# Shaping a minibinder for 4a-hydroxytetrahydrobiopterin dehydratase

The starting design is an 89-residue minibinder with no reliably predicted position on its target, the 4a-hydroxytetrahydrobiopterin dehydratase of Piscirickettsiaceae. Every structure and every effect on binding described here comes from computation, not from experiment.

Target sequence: MNERWKLKKKPASLEARFEFNDFEKLRAFLDELAEQADLLDHHPNISFGRGHASVIIYSNSEELTEIDYALAKGIDEGFHRVTAYLQGSES

Starting binder sequence: GSKLKAFFFEFDSKTKTLKKIESKSAKKDFKKNLDILLEKEDELDDDSFNFIYLPAKTKEEAAENIVKILKGFLSSEQLKEIYLDIVNQ

Predicted structure:
């Protein structure tokens, strides 16, 4: 898990914001996120506009568990694929 | 799981209104539900978000989560009104 994810308590959650320079990358990111969420049967809260997505992963228990971190990792990997595949890394 | 429900909302940042979107699918069609929301590309706004997907067990939990998401964009009074609108639907 990288520095993008903010760990919160009360309730236990992982929060991150992702920014994109066009809608195609945002769409691809959300497609990747949806596949990971369905694969793990663990679905985050998502809000998005044209160039950003904010994701909150709430733990099902009092503490963050491995499934929460696995979802965050899967979402990060999707973000890296989308930004590396469609455009180079950080500009 | 089977106890979670999917709540879909469209937030219009210009009018600051929240509208519940009826979903054709259950929680496990999460990707399909996102695709439906993404088909509204022309309505997306750079200044704020337009769509919120919330898995939650109850309307009260969904309302609490929406308040958290909108906290940076709306006043406390507007958030209170949104909360009440959701739980009283």
């Amino acid at each position: 898990m990288n520095e993008r994810w903010k760990l919160k308590k009360k309730p236990a959650s992982l929060e991150a914001r992702f920014e994109f320079n066009d809608f195609e990358k945002l769409r691809a990111f959300l497609d990747e996120l949806a596949e990971q969420a369905d694969l793990l049967d663990h679905h985050p809260n998502i809000s998005f506009g044209r160039g950003h997505a904010s994701v909150i992963i709430y733990s099902n228990s009092e503490e963050l568990t491995e499934i929460d971190y696995a979802l965050a990792k899967g979402i990060d990997e999707g973000f890296h694929r989308v930004t590396a595949y469609l455009q180079g890394s950080e500009s | 799981g089977s106890k979670l429900k999917a709540f879909f909302f469209e937030f219009d940042s210009k009018t600051k209104t929240l509208k519940k979107i009826e979903s054709k699918s259950a929680k496990k069609d999460f990707k399909k539900n996102l695709d439906i929301l993404l088909e509204k590309e022309d309505e997306l706004d750079d200044d704020s978000f337009n769509f919120i997907y919330l898995p939650a067990k109850t309307k009260e939990e969904a309302a609490e989560n929406i308040v958290k998401i909108l906290k940076g964009f709306l006043s406390s009074e507007q958030l209170k009104e949104i909360y009440l609108d959701i739980v009283n639907q």

Each candidate is made from, and compared with, the template, meaning the best design so far. Target residues are always labelled as such; all others belong to the binder.

## Candidate 1

Q: What comes of Phe30 to Trp and Asp35 to Tyr in the first helix, with Lys68 to Ile in the second? None has a defined target partner.

A: Predicted binding is reduced. The binder still has no settled position, so contacts cannot explain the decline.

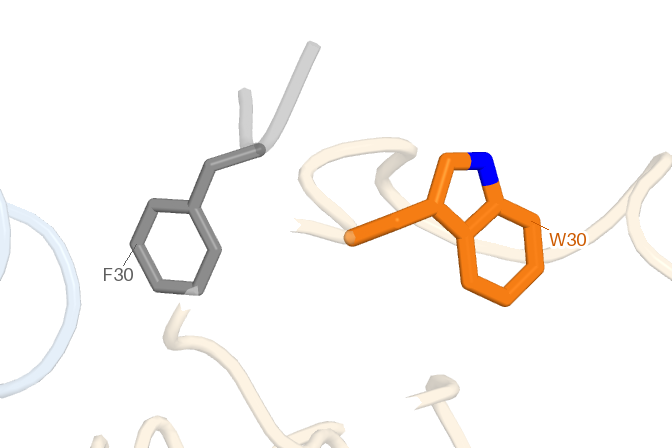
Phe30 to Trp, with the old binder overlaid on the new pose, the old side chain gray and the new orange; target residues, otherwise blue, are too distant to appear. Dashes in these pictures mark polar contacts in a single prediction; the text follows the consensus of the predictions, so the two can differ.

## Candidate 2

Q: How does the same unplaced design respond to Lys27 to Arg in a loop and Phe49 to Glu in the third strand?

A: Predicted binding is essentially unchanged. No dependable interface emerges, and the starting design remains the template.

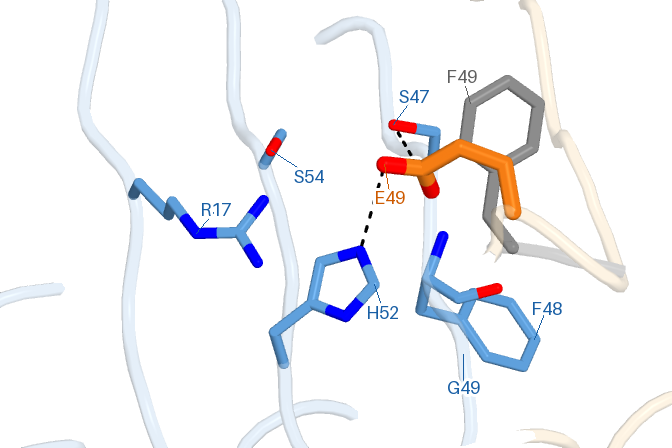
Phe49 to Glu, with target residues including Ser47, Phe48, Gly49 and His52.

## Candidate 3

Q: What if Lys27 to Arg comes with Phe30 to Thr in the first helix, where contacts are likewise undefined?

A: The pair is predicted to strengthen binding greatly, and this becomes the template. The binder now docks, its third strand pairing with the backbone of target Ile46 and Phe48. Thr30 rests against target Ala34 and hydrogen-bonds to target His43, with a backbone hydrogen bond to target Asp38.

A small side chain bearing a hydroxyl plausibly fits this junction of helix and loop better than a phenyl ring. Arg27 makes no lasting contact and also appears in candidate 2, so Thr30 is the likelier cause, although it is not tested alone.

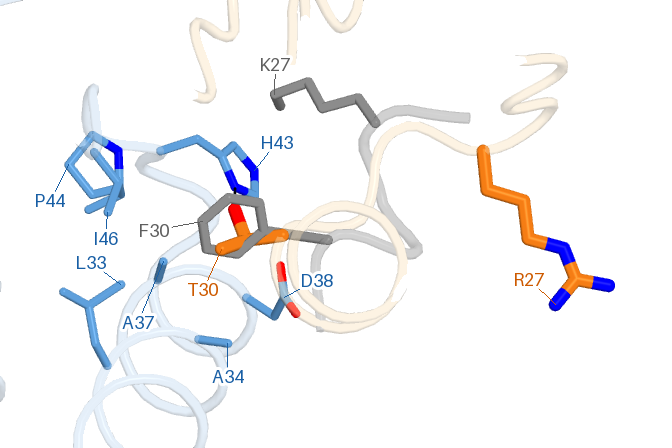
Phe30 to Thr and Lys27 to Arg, with target Ala34, Ala37, Asp38 and His43.

## Candidate 4

Q: What follows from Thr30 to Phe, Phe51 to Tyr and Leu54 to Phe? Thr30 meets target Ala34, Asp38 and His43; in the third strand, Phe51 pairs with target Phe48 and Leu54 touches target Asn45.

A: Predicted binding is sharply reduced, and the binder loses its defined position. Crowding by the restored ring at position 30 would fit candidate 3, but either strand mutation could contribute.

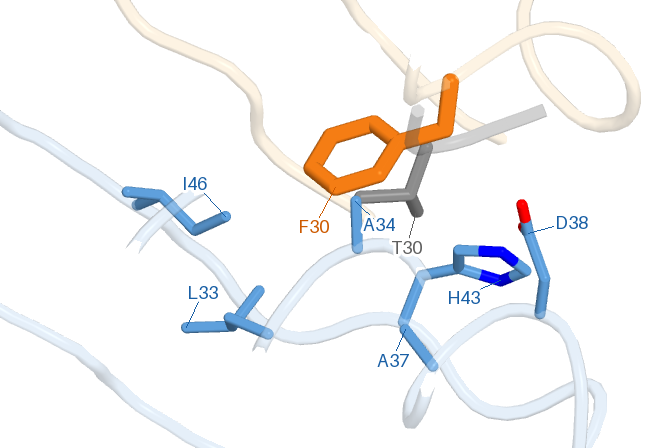
Thr30 to Phe, with target Ala34, Ala37, Asp38 and His43.

## Candidate 5

Q: What do Asn50 to Ile, Tyr53 to Leu and Asn65 to Gln do? Asn50 touches target Phe48 and hydrogen-bonds to target His52, Tyr53 lies against target Ile46, and second-helix Asn65 meets target Tyr58.

A: They are predicted to be helpful, and all three enter the template. Ile50 makes a nonpolar contact with target His52. Leu53 keeps the backbone pairing with target Ile46 but not the packing. Gln65 retains target Tyr58 and adds a hydrogen bond to target Asn45, probably through its longer reach. The gain belongs to the set, and comes despite Leu4 leaving target His43 and Leu38 leaving target Phe23.

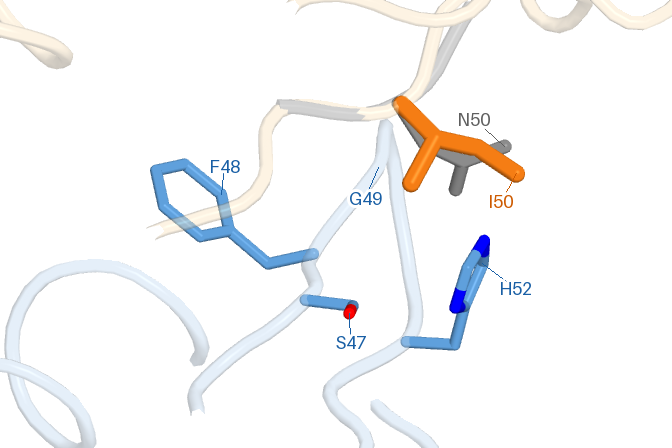
Asn50 to Ile, with target Ser47, Phe48, Gly49 and His52.

## Candidate 6

Q: How does the third strand take Ile50 to Asn, Phe51 to Ile and Leu53 to Tyr? These positions meet target His52, Phe48 and Ile46, respectively.

A: The combination is predicted to weaken binding greatly. The backbone pairing survives, Asn50 hydrogen-bonds to target His52, and Ile51 and Tyr53 touch their partners, so the contacts explain little. Two mutations from candidate 5 are undone, and isoleucine may also match target Phe48 less well than an aromatic ring does.

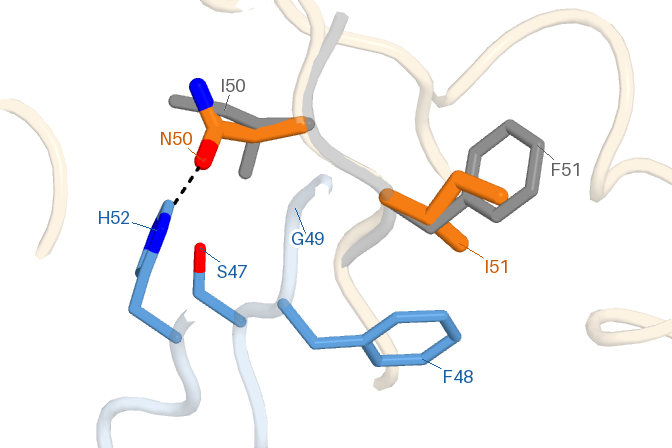
Phe51 to Ile and Ile50 to Asn, with target Ser47, Phe48, Gly49 and His52.

## Candidate 7

Q: What about Leu34 to Val, Phe51 to Leu and Pro55 to Asp? First-helix Leu34 touches target Leu30 and Ile46, Phe51 pairs with target Phe48, and Pro55, just past the strand, nestles against target His43, Pro44 and Asn45.

A: Predicted binding is much reduced. The shorter Val34 reaches only target Leu30, Leu51 moves to target Ser47, and Asp55 touches target Tyr58, with a backbone hydrogen bond to target Asn45. Ile50 takes over the pairing with target Phe48 while Leu53 loses its bond to target Ile46, suggesting that the strand has slipped out of register.

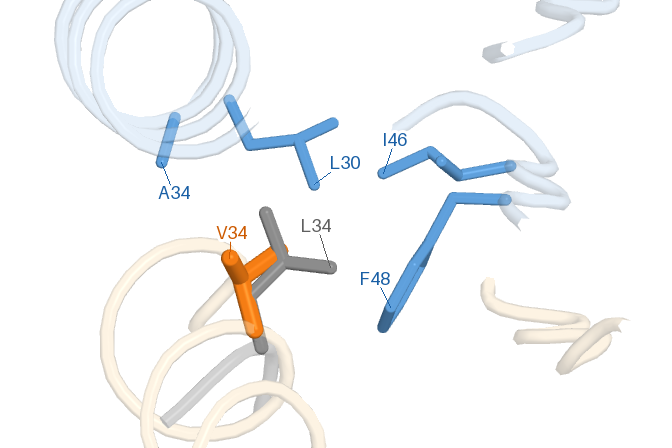
Leu34 to Val, with target Leu30, Ala34, Ile46 and Phe48.

## Candidate 8

Q: What is the effect of Asp42 to Glu with Pro55 to Ser? First-helix Asp42 has no regular partner, while Pro55 lies along target His43, Pro44 and Asn45.

A: The pair is predicted to be very harmful. Glu42 gains no partner, and Ser55 trades proline's packing for a backbone hydrogen bond to target Asn45. Leu44 also leaves target Gly49, and Ile50 leaves target His52. Proline's rigid ring may both fit the target loop and steady the strand before it.

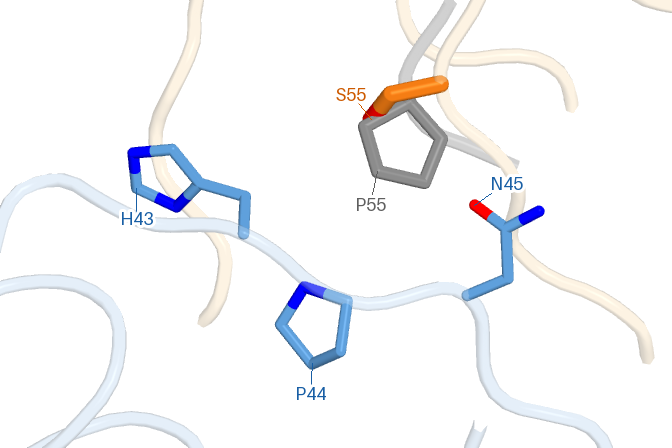
Pro55 to Ser, with target His43, Pro44 and Asn45.

## Candidate 9

Q: Where do Thr30 to Gln, Leu53 to Tyr and Pro55 to Ser lead? Thr30 meets target Ala34, Ala37, Asp38 and His43, Leu53 pairs with target Ile46, and Pro55 covers target His43 through Asn45.

A: They are predicted to weaken binding substantially. Gln30 still touches target His43 but loses the hydrogen bond to it and the contacts with both alanines, perhaps being too long for the niche. Tyr53 keeps the pairing, Ser55 again lacks proline's packing, and the salt bridge from Glu41 to target Arg27 disappears.

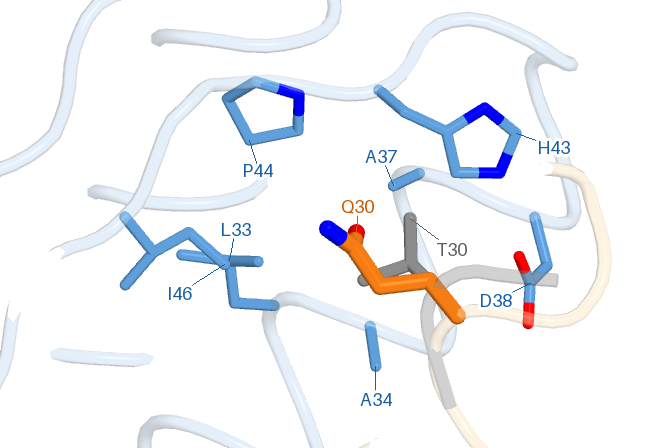
Thr30 to Gln, with target Ala34, Ala37, Asp38 and His43.

## Candidate 10

Q: What happens with Asp47 to Gln and Leu53 to Phe? Loop residue Asp47 grazes target Arg50, and Leu53 bonds to the backbone of target Ile46.

A: Predicted binding is greatly reduced. Gln47 stays peripheral, and Phe53 adds packing against target Ile46 while Ile50 loses target His52. These modest shifts do not explain so large a drop, but they show that an added contact need not improve a design.

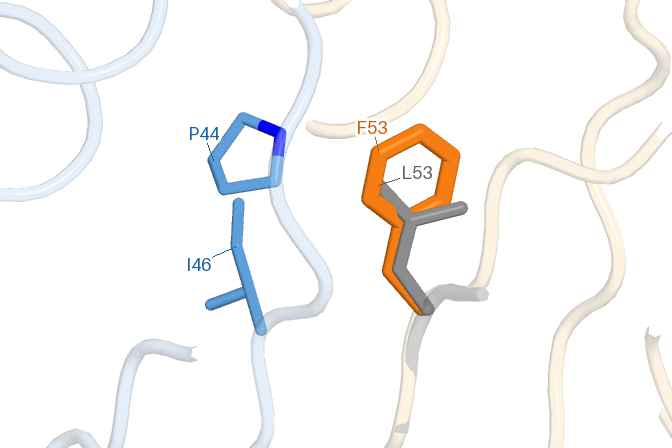
Leu53 to Phe, with target Pro44 and Ile46.

## Candidate 11

Q: How do Ile52 to Phe and Lys68 to Ser fare? Strand residue Ile52 brushes target Ile46 and Ser47, and Lys68 only just reaches target Tyr58.

A: Together they are predicted to be strongly harmful. Phe52 rests on target Ser47, and Ser68 has no stable partner. Farther away, Glu41 loses target Phe23 and Leu44 loses target Gly49, so the mutations may disturb how the first helix sits.

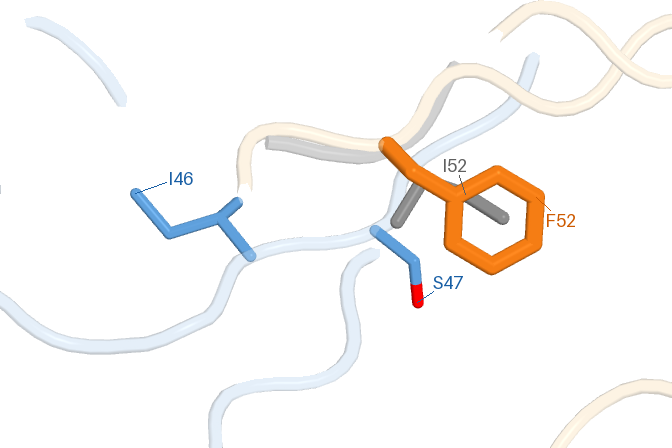
Ile52 to Phe, with target Ile46 and Ser47.

## Candidate 12

Q: What results from Thr30 to Ile, Lys31 to His and Leu53 to Trp? Thr30 hydrogen-bonds to target His43, Lys31 forms a salt bridge with target Asp31 and meets target Ala34 and Asp38, and Leu53 pairs with target Ile46.

A: Predicted binding is severely reduced, and the binder can no longer be placed reliably. Isoleucine lacks threonine's hydroxyl, histidine is mostly uncharged, and tryptophan adds considerable bulk. Any of these could be responsible.

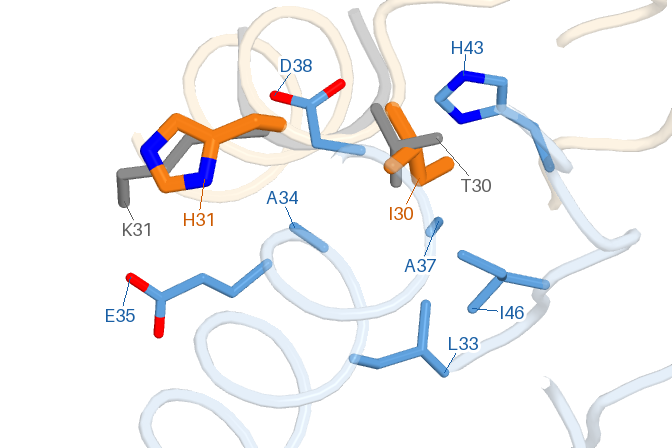
Thr30 to Ile and Lys31 to His, with target Ala34, Ala37, Asp38 and His43.

## Candidate 13

Q: What comes of Glu41 to Ile, Asp42 to Glu and Phe49 to Tyr? Glu41 touches target Phe23 and forms a salt bridge with target Arg27, Asp42 is unengaged, and Phe49 skims target Phe48 and Gly49.

A: Predicted binding is improved, and all three mutations join the template. Ile41 settles against target Phe23, Phe48, Gly49 and Arg50, with a backbone hydrogen bond to the last. Glu42 takes over the salt bridge to target Arg27 and touches target Phe23, while Tyr49 remains marginal. Leu38 regains target Phe23 as Leu44 gives up its packing in this area.

The neighbours appear to divide the work: position 41 covers a hydrophobic patch while position 42 supplies the charge. That could explain why Glu42 finds no partner in candidate 8, where Glu41 is still present.

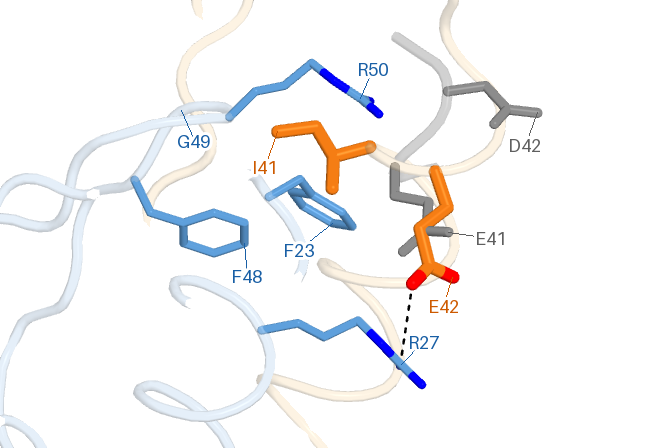
Glu41 to Ile and Asp42 to Glu, with target Phe23, Arg27, Phe48, Gly49 and Arg50.

## Candidate 14

Q: What do Leu38 to Ile and Pro55 to Glu change? First-helix Leu38 sits among target Phe23, Arg27, Leu30 and Phe48, and Pro55 spans target His43 through Asn45.

A: They are predicted to weaken binding. Ile38 loses both aromatic partners, possibly because it branches closer to the backbone. Glu55 keeps target His43 and has a backbone hydrogen bond to target Asn45, but loses target Pro44. A new salt bridge between Asp47 and target Arg50 does not make up the difference.

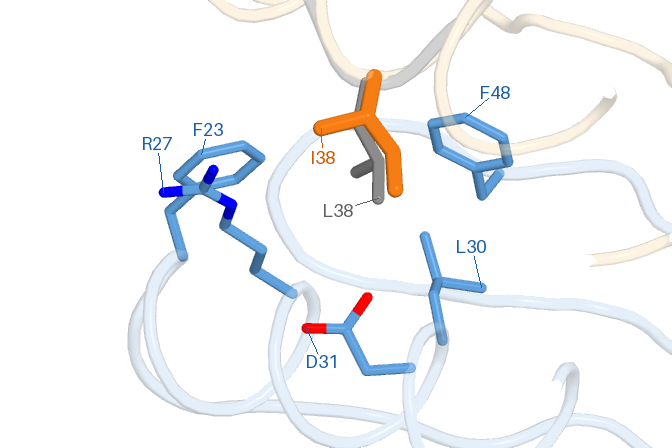
Leu38 to Ile, with target Phe23, Arg27, Leu30 and Phe48.

## Candidate 15

Q: How does the template respond to Leu4 to Pro, Ile41 to Glu and Pro55 to Ser? Loop residue Leu4 has no consistent contact, Ile41 covers the patch around target Phe23 and Phe48, and Pro55 meets target His43 through Asn45.

A: The set is predicted to be harmful. Pro4 stays unengaged, and Ser55 has only a backbone hydrogen bond to target Asn45. Glu41 reclaims target Arg27, Glu42 loses its contacts, and Leu44 returns to the patch. The two glutamates seem to compete for one partner, though losing Pro55 may matter as much.

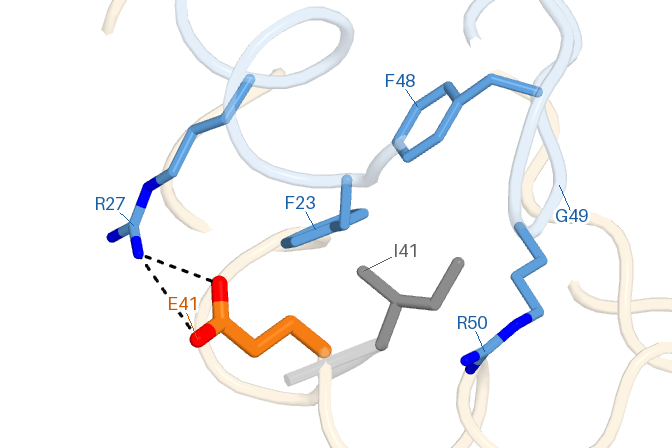
Ile41 to Glu, with target Phe23, Arg27, Phe48 and Arg50.

## Candidate 16

Q: What follows from Leu34 to Tyr, Ile50 to Trp and Phe51 to Leu? Leu34 contacts target Leu30, Ile46 and Phe48, Ile50 meets target His52, and Phe51 lies against target Phe48.

A: Predicted binding is markedly reduced. Tyr34 gains target Leu33 and Ala34 but loses target Phe48, Trp50 makes only glancing contact, and Leu51 keeps the pairing. Lys28 also loses its salt bridge to target Asp41, so the larger rings may push the binder out of its close fit.

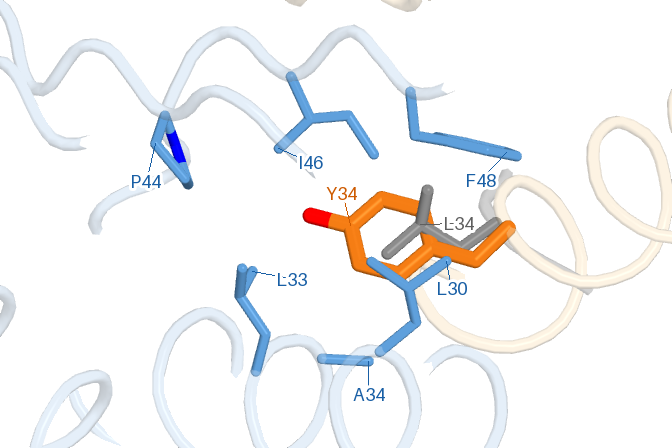
Leu34 to Tyr, with target Leu30, Leu33, Ala34, Ile46 and Phe48.

## Candidate 17

Q: What about Arg27 to Lys, Leu53 to Tyr and Pro55 to Ser? The binder's Arg27 grazes target His43, Leu53 pairs with target Ile46, and Pro55 rests on target His43 through Asn45.

A: This combination is predicted to weaken binding greatly. Lys27 holds no contact, Tyr53 preserves the pairing without adding packing, and Ser55 offers just the backbone bond to target Asn45. Losing proline's fit is the most visible explanation, though it is not isolated.

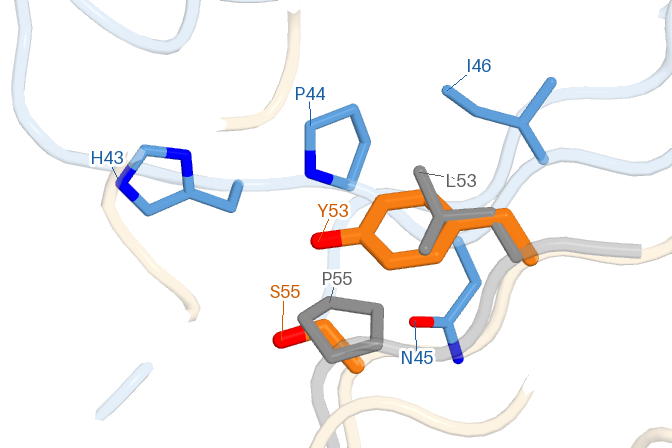
Pro55 to Ser and Leu53 to Tyr, with target His43, Pro44, Asn45 and Ile46.

## Candidate 18

Q: What is the effect of Ile41 to Leu, Ile50 to Asp and Phe51 to Asn? Ile41 touches target Phe23 and Phe48 through Arg50, Ile50 meets target His52, and Phe51 pairs with target Phe48.

A: The mutations are predicted to be highly harmful, leaving no trustworthy docked position. Aspartate and asparagine are polar and generally poor strand formers, so they may undermine both packing and pairing. The role of Leu41 cannot be separated.

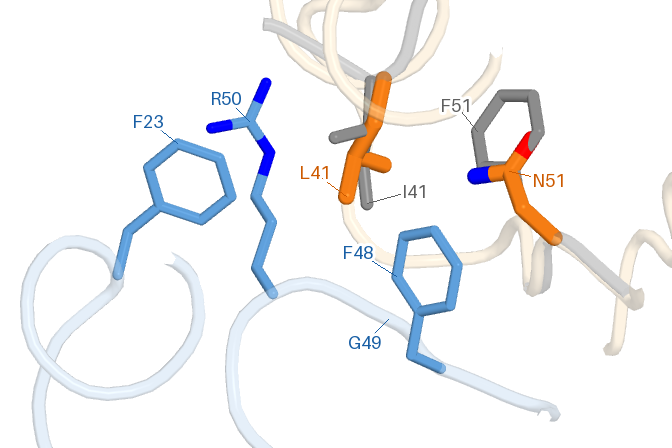
Ile41 to Leu and Phe51 to Asn, with target Phe23, Phe48, Gly49 and Arg50.

## The resulting design and what the target wants

The best design is candidate 13, with predicted binding greatly improved over the start and a confidently modelled interface. It carries Lys27 to Arg, Phe30 to Thr, Glu41 to Ile, Asp42 to Glu, Phe49 to Tyr, Asn50 to Ile, Tyr53 to Leu and Asn65 to Gln.

Final binder sequence: GSKLKAFFFEFDSKTKTLKKIESKSARKDTKKNLDILLEKIEELDDDSYIFILLPAKTKEEAAEQIVKILKGFLSSEQLKEIYLDIVNQ

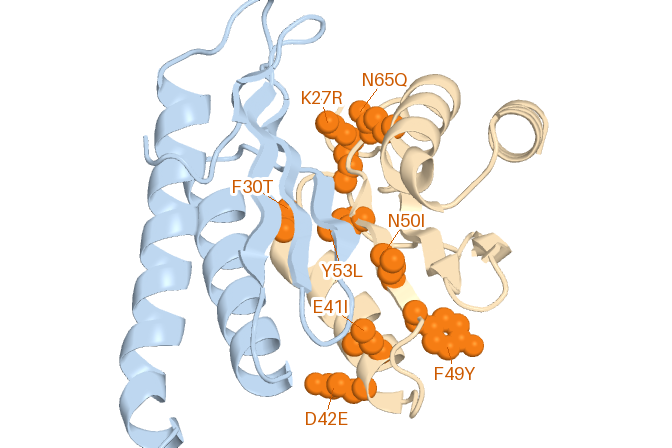
The whole final complex, with the target pale blue, the binder pale orange and side chains that differ from the start as orange spheres.

The predictions favor a binder that pairs a strand with the target's and lays a helix alongside. In the strand, Phe51 and Leu53 bond to the backbone of target Phe48 and Ile46. The preferred side chains are isoleucine at 50 and 52, phenylalanine at 51 and leucine at 53, followed by a rigid Pro55 against target His43 through Asn45.

On the helix, they favor a small, hydrogen-bonding Thr30 beside target His43, and aliphatic Leu34, Leu37, Leu38 and Ile41 over the surface formed by target Phe23, Leu30 and Phe48. Polar partners surround this core: Lys28 with target Asp41, Lys31 with target Asp31, Glu42 with target Arg27, Gln65 with target Asn45 and Lys68 with target Glu15.

The predictions disfavor designs that enlarge Thr30, replace Phe51 or Pro55, or put aromatic rings at 34, 50, 52 or 53. Because every candidate changes several residues, these preferences are inferred from combinations, and are best supported where they recur, at positions 30, 51, 53 and 55.